# Substitutions in a nanobody interface against a DUF2845 domain-containing protein

The target was a DUF2845 domain-containing protein from Betaproteobacteria.

Target sequence: MLKKYAAAVIMTAICSLSNAQAAPNQAPVKGGLCYGTPQALNCEHLGKVTVKEIYEKGWRVVAYVKEGPNTVTVVIEEQR

Starting nanobody, numbered sequentially along the chain: EVQLVESGGGLVQAGGSLRLSCVASGITIGDNFMAWYRQPPGNERDWVATIIRDGTFYADSVKGRFTVSRDNAKNTLYLQMNSLEPEDTATYYCWDVLNDIWGQGTLVTVSS

Co-folded model of the target and the binder:
Amino acid sequence: MLKKYAAAVIMTAICSLSNAQAAPNQAPVKGGLCYGTPQALNCEHLGKVTVKEIYEKGWRVVAYVKEGPNTVTVVIEEQR
Amino acid sequence: EVQLVESGGGLVQAGGSLRLSCVASGITIGDNFMAWYRQPPGNERDWVATIIRDGTFYADSVKGRFTVSRDNAKNTLYLQMNSLEPEDTATYYCWDVLNDIWGQGTLVTVSS
């Protein structure tokens, strides 16, 4: 679920989807969803990872939504 | 009331340096998952740098030139920007990812 403060993140993703700024010879940026705890997220493309491992594997967090006391939904994208 | 307030932006010549500050109030930033983003004029908001408890990470375009850090005594996140290029011109935002709070932004203009 997106909150009002995530509007800038949505605008960033929308602009990326327009492909108007796509660099030459650059593959499309993949996105994905993760669910779990911050220490054990199950992520599309990455499997079971921590937040640190998301960044180490060349991805970044673009949205972070608390679902419960120790559970989160995380939106990730490949780093550019 | 919880706020992040960026400051330290301004006009700087290419090759110069600036340090941005993001002062938190109403929360303690501690070792929170935090990030810097920037929005160039007329363009989408881009990731710049991330700090977590046990690491820092940078976009390829700023790696080696920018350093994210924090001073918990001052409850402040910093972005040190060296070797600035005109392409670094943007409004820079800090984001407390853990608490989902954004600052208002600070404008950096790099002249050639």

All structures and outcomes reported here were computed, with each predicted complex judged at its binding interface; nothing was measured, and whether any design really binds is unknown.

## Phe33→Ile

The first candidate carried Phe33→Ile in CDR1. In the starting design, Phe33 packed against target residues Val51, Tyr55, Val61 and Tyr64. Once the substitution was made, the predicted interaction with the target was severely undermined, and the starting design remained the current lead. The modelled pose shifted, and Ile33 kept only Val51. Binder Tyr37 exchanged a hydrogen bond to the backbone of target Val61 for one to Arg60, and the backbone hydrogen bond from binder Asp54 to target Lys52 was lost. The smaller, non-aromatic side chain probably filled this hydrophobic patch less well.

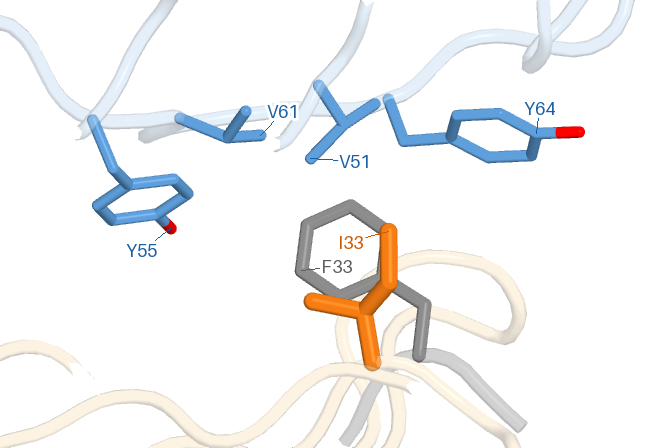
Close-up of Phe33→Ile, with the old side chain in gray, the new one in orange and target residues Val51, Tyr55, Val61 and Tyr64 in blue. These views use one predicted model apiece and draw its polar contacts as dashes; a bond that most other predictions lack is treated as absent in the text.

## Thr50→His

The next candidate replaced Thr50 in CDR2 with His. Thr50 had packed against target Tyr55 and formed a hydrogen bond with it. With His50 introduced, the predicted verdict for binding was a large impairment, and the current lead did not change. No reliable placement of the binder was obtained, so no new contacts can be described. The bulkier His side chain may not have fitted where Thr had sat against Tyr55.

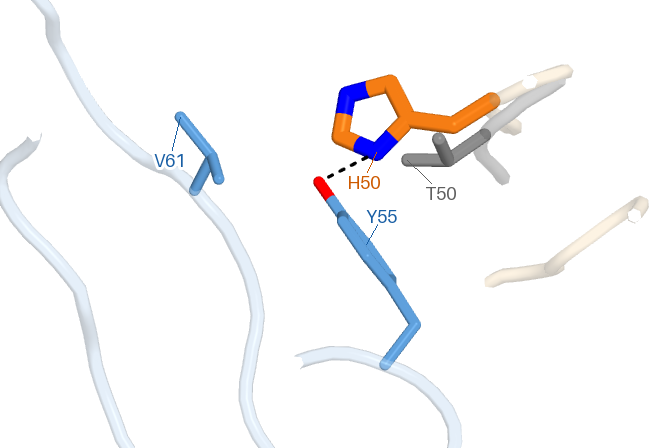
Close-up of Thr50→His, with target residues Tyr55 and Val61 drawn.

## Phe33→Met

Position 33 was revisited with Phe33→Met, again replacing the side chain that lay against target Val51, Tyr55, Val61 and Tyr64. On this substitution, predicted binding went down, though less severely than with Ile33, and Phe33 was retained. Met33 held on to Val51 and Val61 but lost both tyrosines. Elsewhere, binder Leu98 gained packing on target Tyr64, while binder Trp95 lost Ala63. Met is hydrophobic but not aromatic, which may explain a partial rather than complete loss of the Phe33 contacts.

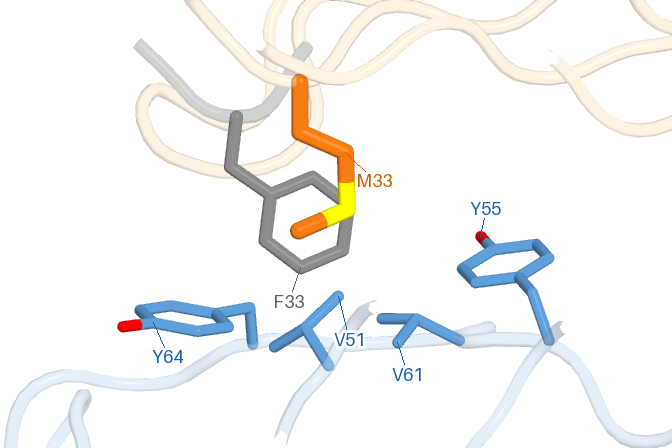
Close-up of Phe33→Met, with target residues Val51, Tyr55, Val61 and Tyr64 drawn.

## Trp95→Val

This candidate carried Trp95→Val in CDR3. Trp95 had packed on target Val62 and Ala63. For the binder with Val95, association with the target was predicted to be strongly disfavored relative to the current lead, which stood. The model no longer settled on a dependable binding arrangement. Val is hydrophobic too, so the loss of size and aromatic surface is the likelier problem.

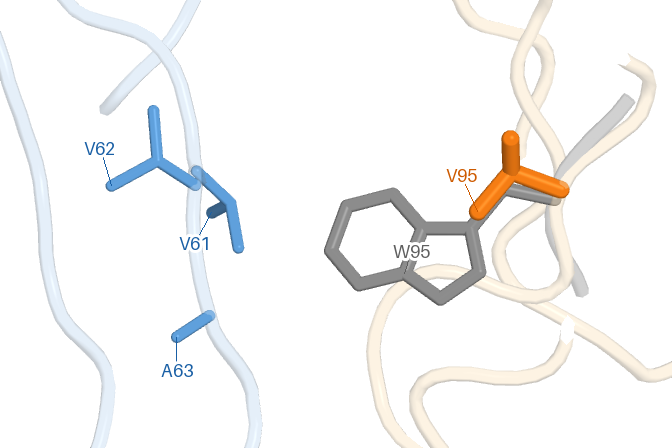
Close-up of Trp95→Val, with the variant laid onto the earlier design's pose and target residues Val61, Val62 and Ala63 drawn.

## Phe33→Asn

Phe33→Asn placed a polar amide where the aromatic ring had met target Val51, Tyr55, Val61 and Tyr64. Once this substitution was made, the predicted interaction was badly undermined, and the candidate was not carried forward. Its position on the target could not be assigned with confidence. A polar side chain was probably a poor match for a largely hydrophobic surface.

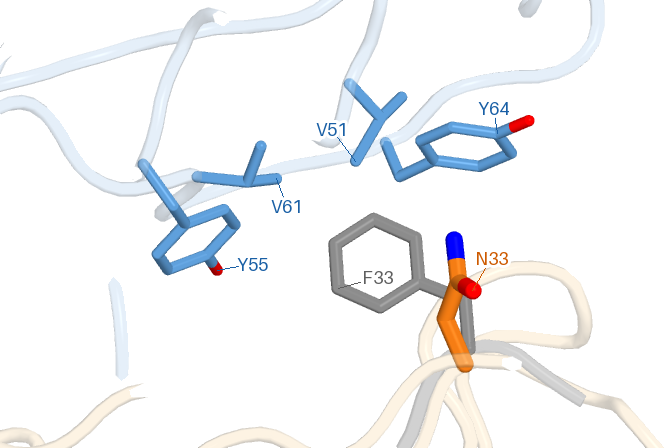
Close-up of Phe33→Asn, with the variant laid onto the earlier design's pose and target residues Val51, Tyr55, Val61 and Tyr64 drawn.

## Ile52→Thr

In CDR2, Ile52→Thr altered a residue that had packed on target Lys52. With Thr52 introduced, the predicted verdict was a large impairment, leaving the current lead as before. The modelled complex lacked a trustworthy pose. Thr is smaller and more polar than Ile, and so likely offered less hydrophobic cover to the carbon chain of Lys52.

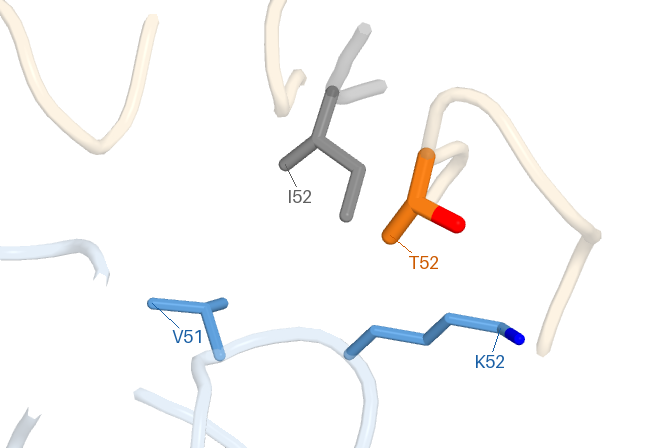
Close-up of Ile52→Thr, with target residues Val51 and Lys52 drawn.

## Leu98→Met

The next candidate carried Leu98→Met in CDR3. Leu98 had made only marginal contact with target Tyr64 and Lys66. On this substitution, predicted binding went up, and Met98 was carried into the new current lead. Met98 packed more firmly on Tyr64, while binder Glu44 lost its packing on target Ser16. The longer, flexible Met side chain may have reached the tyrosine better than Leu did.

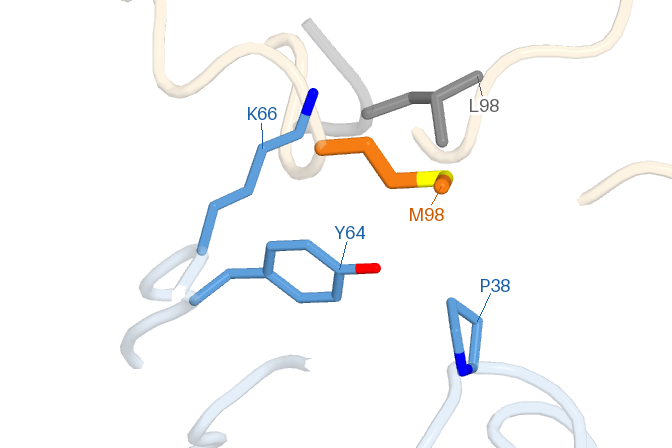
Close-up of Leu98→Met, with target residues Pro38, Tyr64 and Lys66 drawn.

## Val97→Asn

With Met98 in place, Val97→Asn was made at the neighboring CDR3 position. Val97 had packed on target Tyr64. For the binder with Asn97, association was predicted to be strongly disfavored relative to the current lead, and Val97 was kept. No stable arrangement at the interface could be read from the model. Replacing a hydrophobic side chain with a polar one probably weakened packing against the tyrosine.

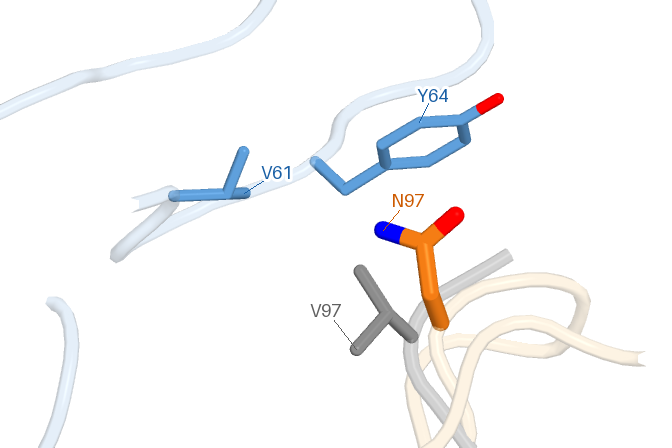
Close-up of Val97→Asn, with the variant laid onto the earlier design's pose and target residues Val61 and Tyr64 drawn.

## Phe57→Met

Phe57→Met changed a CDR2 residue that had packed on target Tyr55 and Glu56. Once it was made, the predicted interaction was severely undermined, and the Met98 design remained the current lead. The binder's placement became too uncertain to list contacts. Both side chains are hydrophobic, so the missing aromatic ring is a plausible cause.

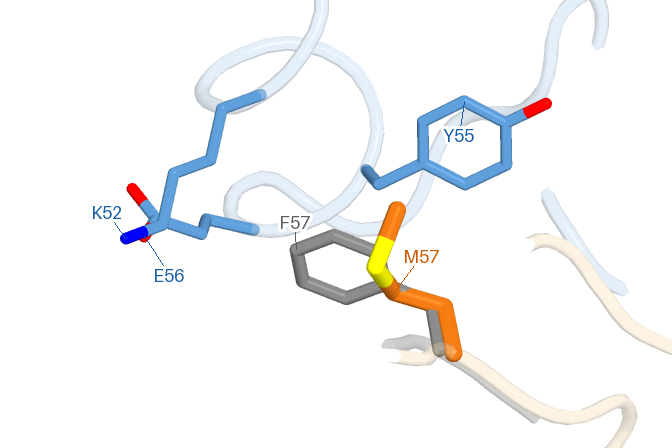
Close-up of Phe57→Met, with target residues Lys52, Tyr55 and Glu56 drawn.

## Asp100→Lys

Asp100→Lys reversed a charge late in CDR3, at a residue with no steady contact to the target. With Lys100 introduced, the predicted verdict was again a large impairment, and Asp100 stayed. The model gave no convincing pose. Because Asp100 had touched nothing consistently, the contacts do not explain the result.

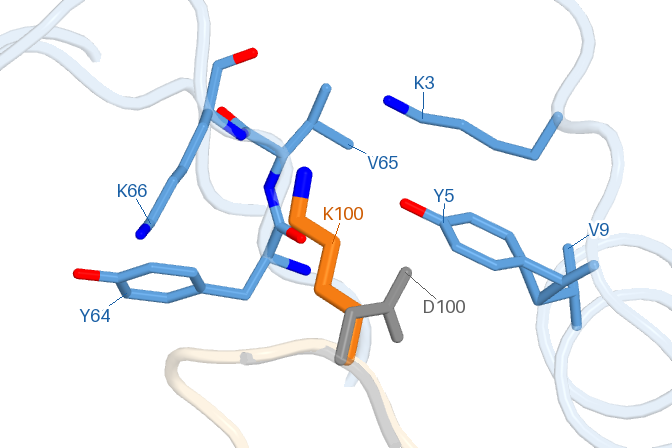
Close-up of Asp100→Lys, with the variant laid onto the earlier design's pose and target residues Lys3, Tyr5, Val9, Tyr64, Val65 and Lys66 drawn.

## Asp100→Phe

The same residue, without a steady target contact of its own, was then replaced by an aromatic one in Asp100→Phe. On this substitution, predicted binding went down sharply, and the current lead was unchanged. Phe100 did gain packing on target Tyr64 and Val65, but the pose shifted and the backbone hydrogen bond from binder Asp54 to target Lys52 disappeared. The new hydrophobic contacts apparently did not compensate for that rearrangement.

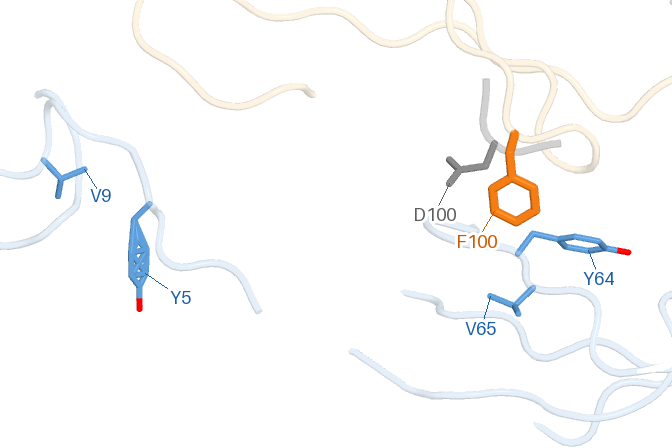
Close-up of Asp100→Phe, with target residues Tyr5, Val9, Tyr64 and Val65 drawn.

## Trp95→Phe

Trp95→Phe kept an aromatic ring at the position that had packed on target Val62 and Ala63. For the binder with Phe95, association was predicted to be strongly disfavored relative to the current lead, so Trp95 was retained. The binding mode could not be resolved with confidence. As with Val95, the replacement was smaller than Trp, which suggests that aromatic character alone was not enough here.

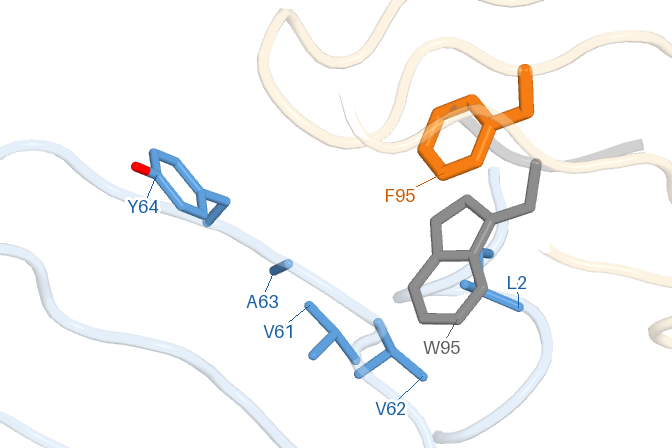
Close-up of Trp95→Phe, with target residues Leu2, Val61, Val62, Ala63 and Tyr64 drawn.

## Asn99→Leu

Asn99→Leu altered a CDR3 residue that had only grazed target Lys66. Once it was made, the predicted interaction was preserved at about the level of the current lead, and the substitution was not carried forward. The pose shifted and Leu99 made no steady target contact. The original side chain had contributed little contact to lose, which fits the small effect.

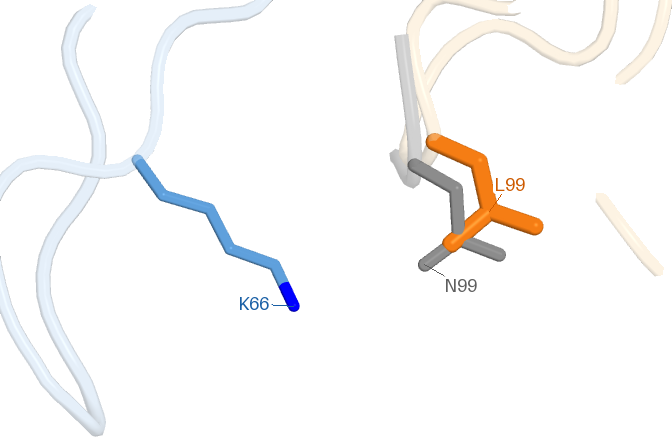
Close-up of Asn99→Leu, with target residue Lys66 drawn.

## Thr50→Ala

Thr50→Ala removed the hydroxyl group from the CDR2 residue that had packed on, and hydrogen-bonded to, target Tyr55. With Ala50 introduced, the predicted verdict was a large impairment, and Thr50 remained. The model offered no secure pose. Ala cannot form a side-chain hydrogen bond, so losing that link to Tyr55 may have contributed.

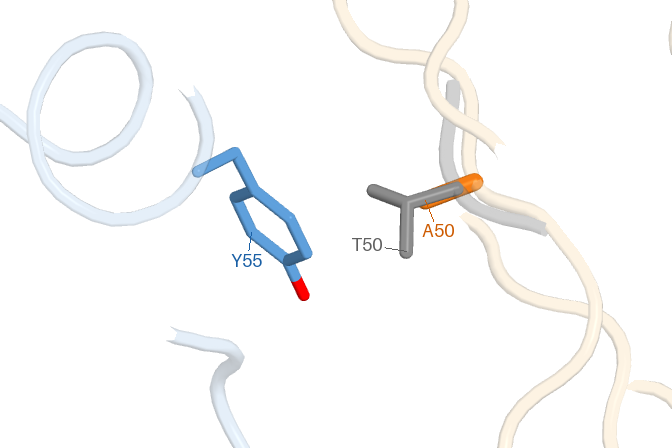
Close-up of Thr50→Ala, with the variant laid onto the earlier design's pose and target residue Tyr55 drawn.

## Phe33→Ile alongside Met98

Phe33→Ile was made again, now in the lead carrying Met98. In that design, Phe33 packed on target Val51, Tyr55 and Val61. On this substitution, predicted binding went up, and Ile33 joined Met98 in the new current lead. The pose shifted, with Ile33 packing on Val51 and Tyr64. Binder Tyr37 again exchanged the Val61 backbone for Arg60 as its hydrogen-bonding partner, while binder Trp95 lost Ala63 and Val97 lost Tyr64. The same substitution had failed beside Leu98, so its effect evidently depended on context; the contacts alone do not show why.

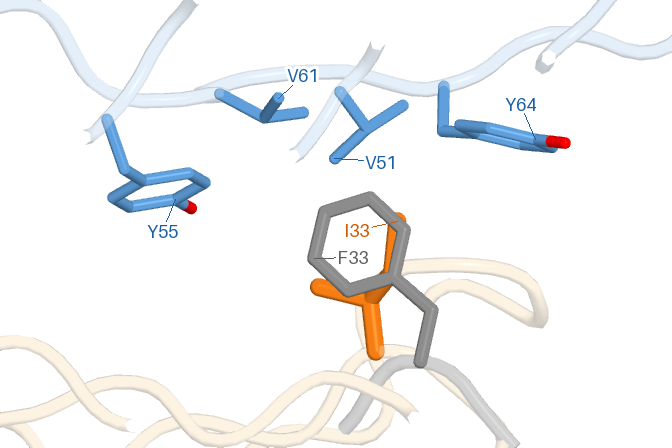
Close-up of Phe33→Ile in the Met98 design, with target residues Val51, Tyr55, Val61 and Tyr64 drawn.

## Ile33→Asn

The last candidate carried Ile33→Asn, replacing the side chain that now packed on target Val51 and Tyr64. For the binder with Asn33, association was predicted to be strongly disfavored relative to the current lead, which therefore stood. No dependable pose emerged. Asn had also failed in place of Phe33, consistent with a need for a hydrophobic residue here.

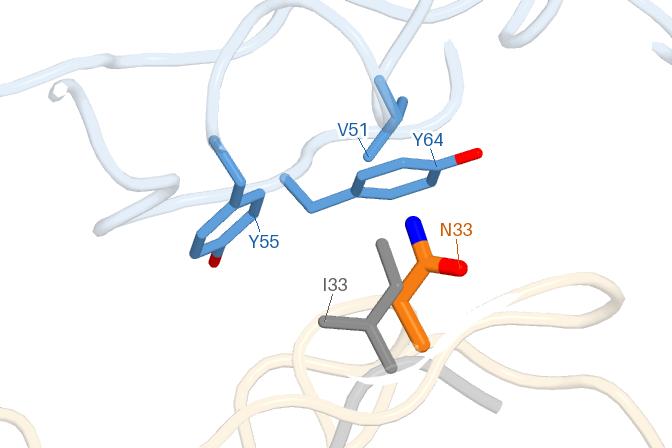
Close-up of Ile33→Asn, with target residues Val51, Tyr55 and Tyr64 drawn.

## Final design

The best design combined Leu98→Met and Phe33→Ile, and its predicted binding was far better than that of the starting design.

Final sequence: EVQLVESGGGLVQAGGSLRLSCVASGITIGDNIMAWYRQPPGNERDWVATIIRDGTFYADSVKGRFTVSRDNAKNTLYLQMNSLEPEDTATYYCWDVMNDIWGQGTLVTVSS

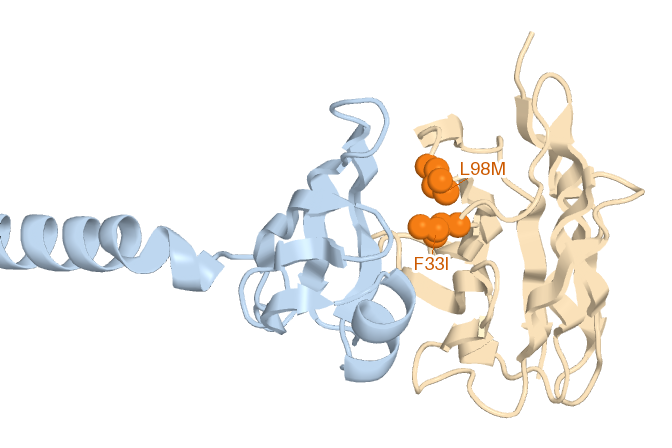
The whole final complex, with the target in pale blue, the binder in pale orange and the side chains that differ from the start shown as orange spheres.

## What this target wants from a binder

The predictions favored a hydrophobic binder surface against target Val51, Tyr55, Val61, Val62 and Tyr64. Position 33 needed a hydrophobic side chain, and Asn failed in both settings. The choice between Phe and Ile depended on the rest of the interface: Ile was favored with Met98 but not with Leu98. Met98 itself was favored over Leu, with firmer packing on Tyr64.

Position 95 favored Trp, since neither Val nor Phe sufficed. Phe57 was preferred to Met beside Tyr55 and Glu56, Ile52 to Thr over Lys52, and Val97 to Asn near Val61 and Tyr64. Thr50 suited the contact with Tyr55 better than the larger His or the smaller Ala.

Outside the main contacts, Asn99 tolerated Leu without clear gain. Asp100 was best left alone: both Lys and Phe were strongly disfavored, although its own contacts do not reveal why. Overall, the predictions advise against polar replacements at the hydrophobic positions tested, against trimming Trp95, and against assuming that a new contact will repay a shifted pose.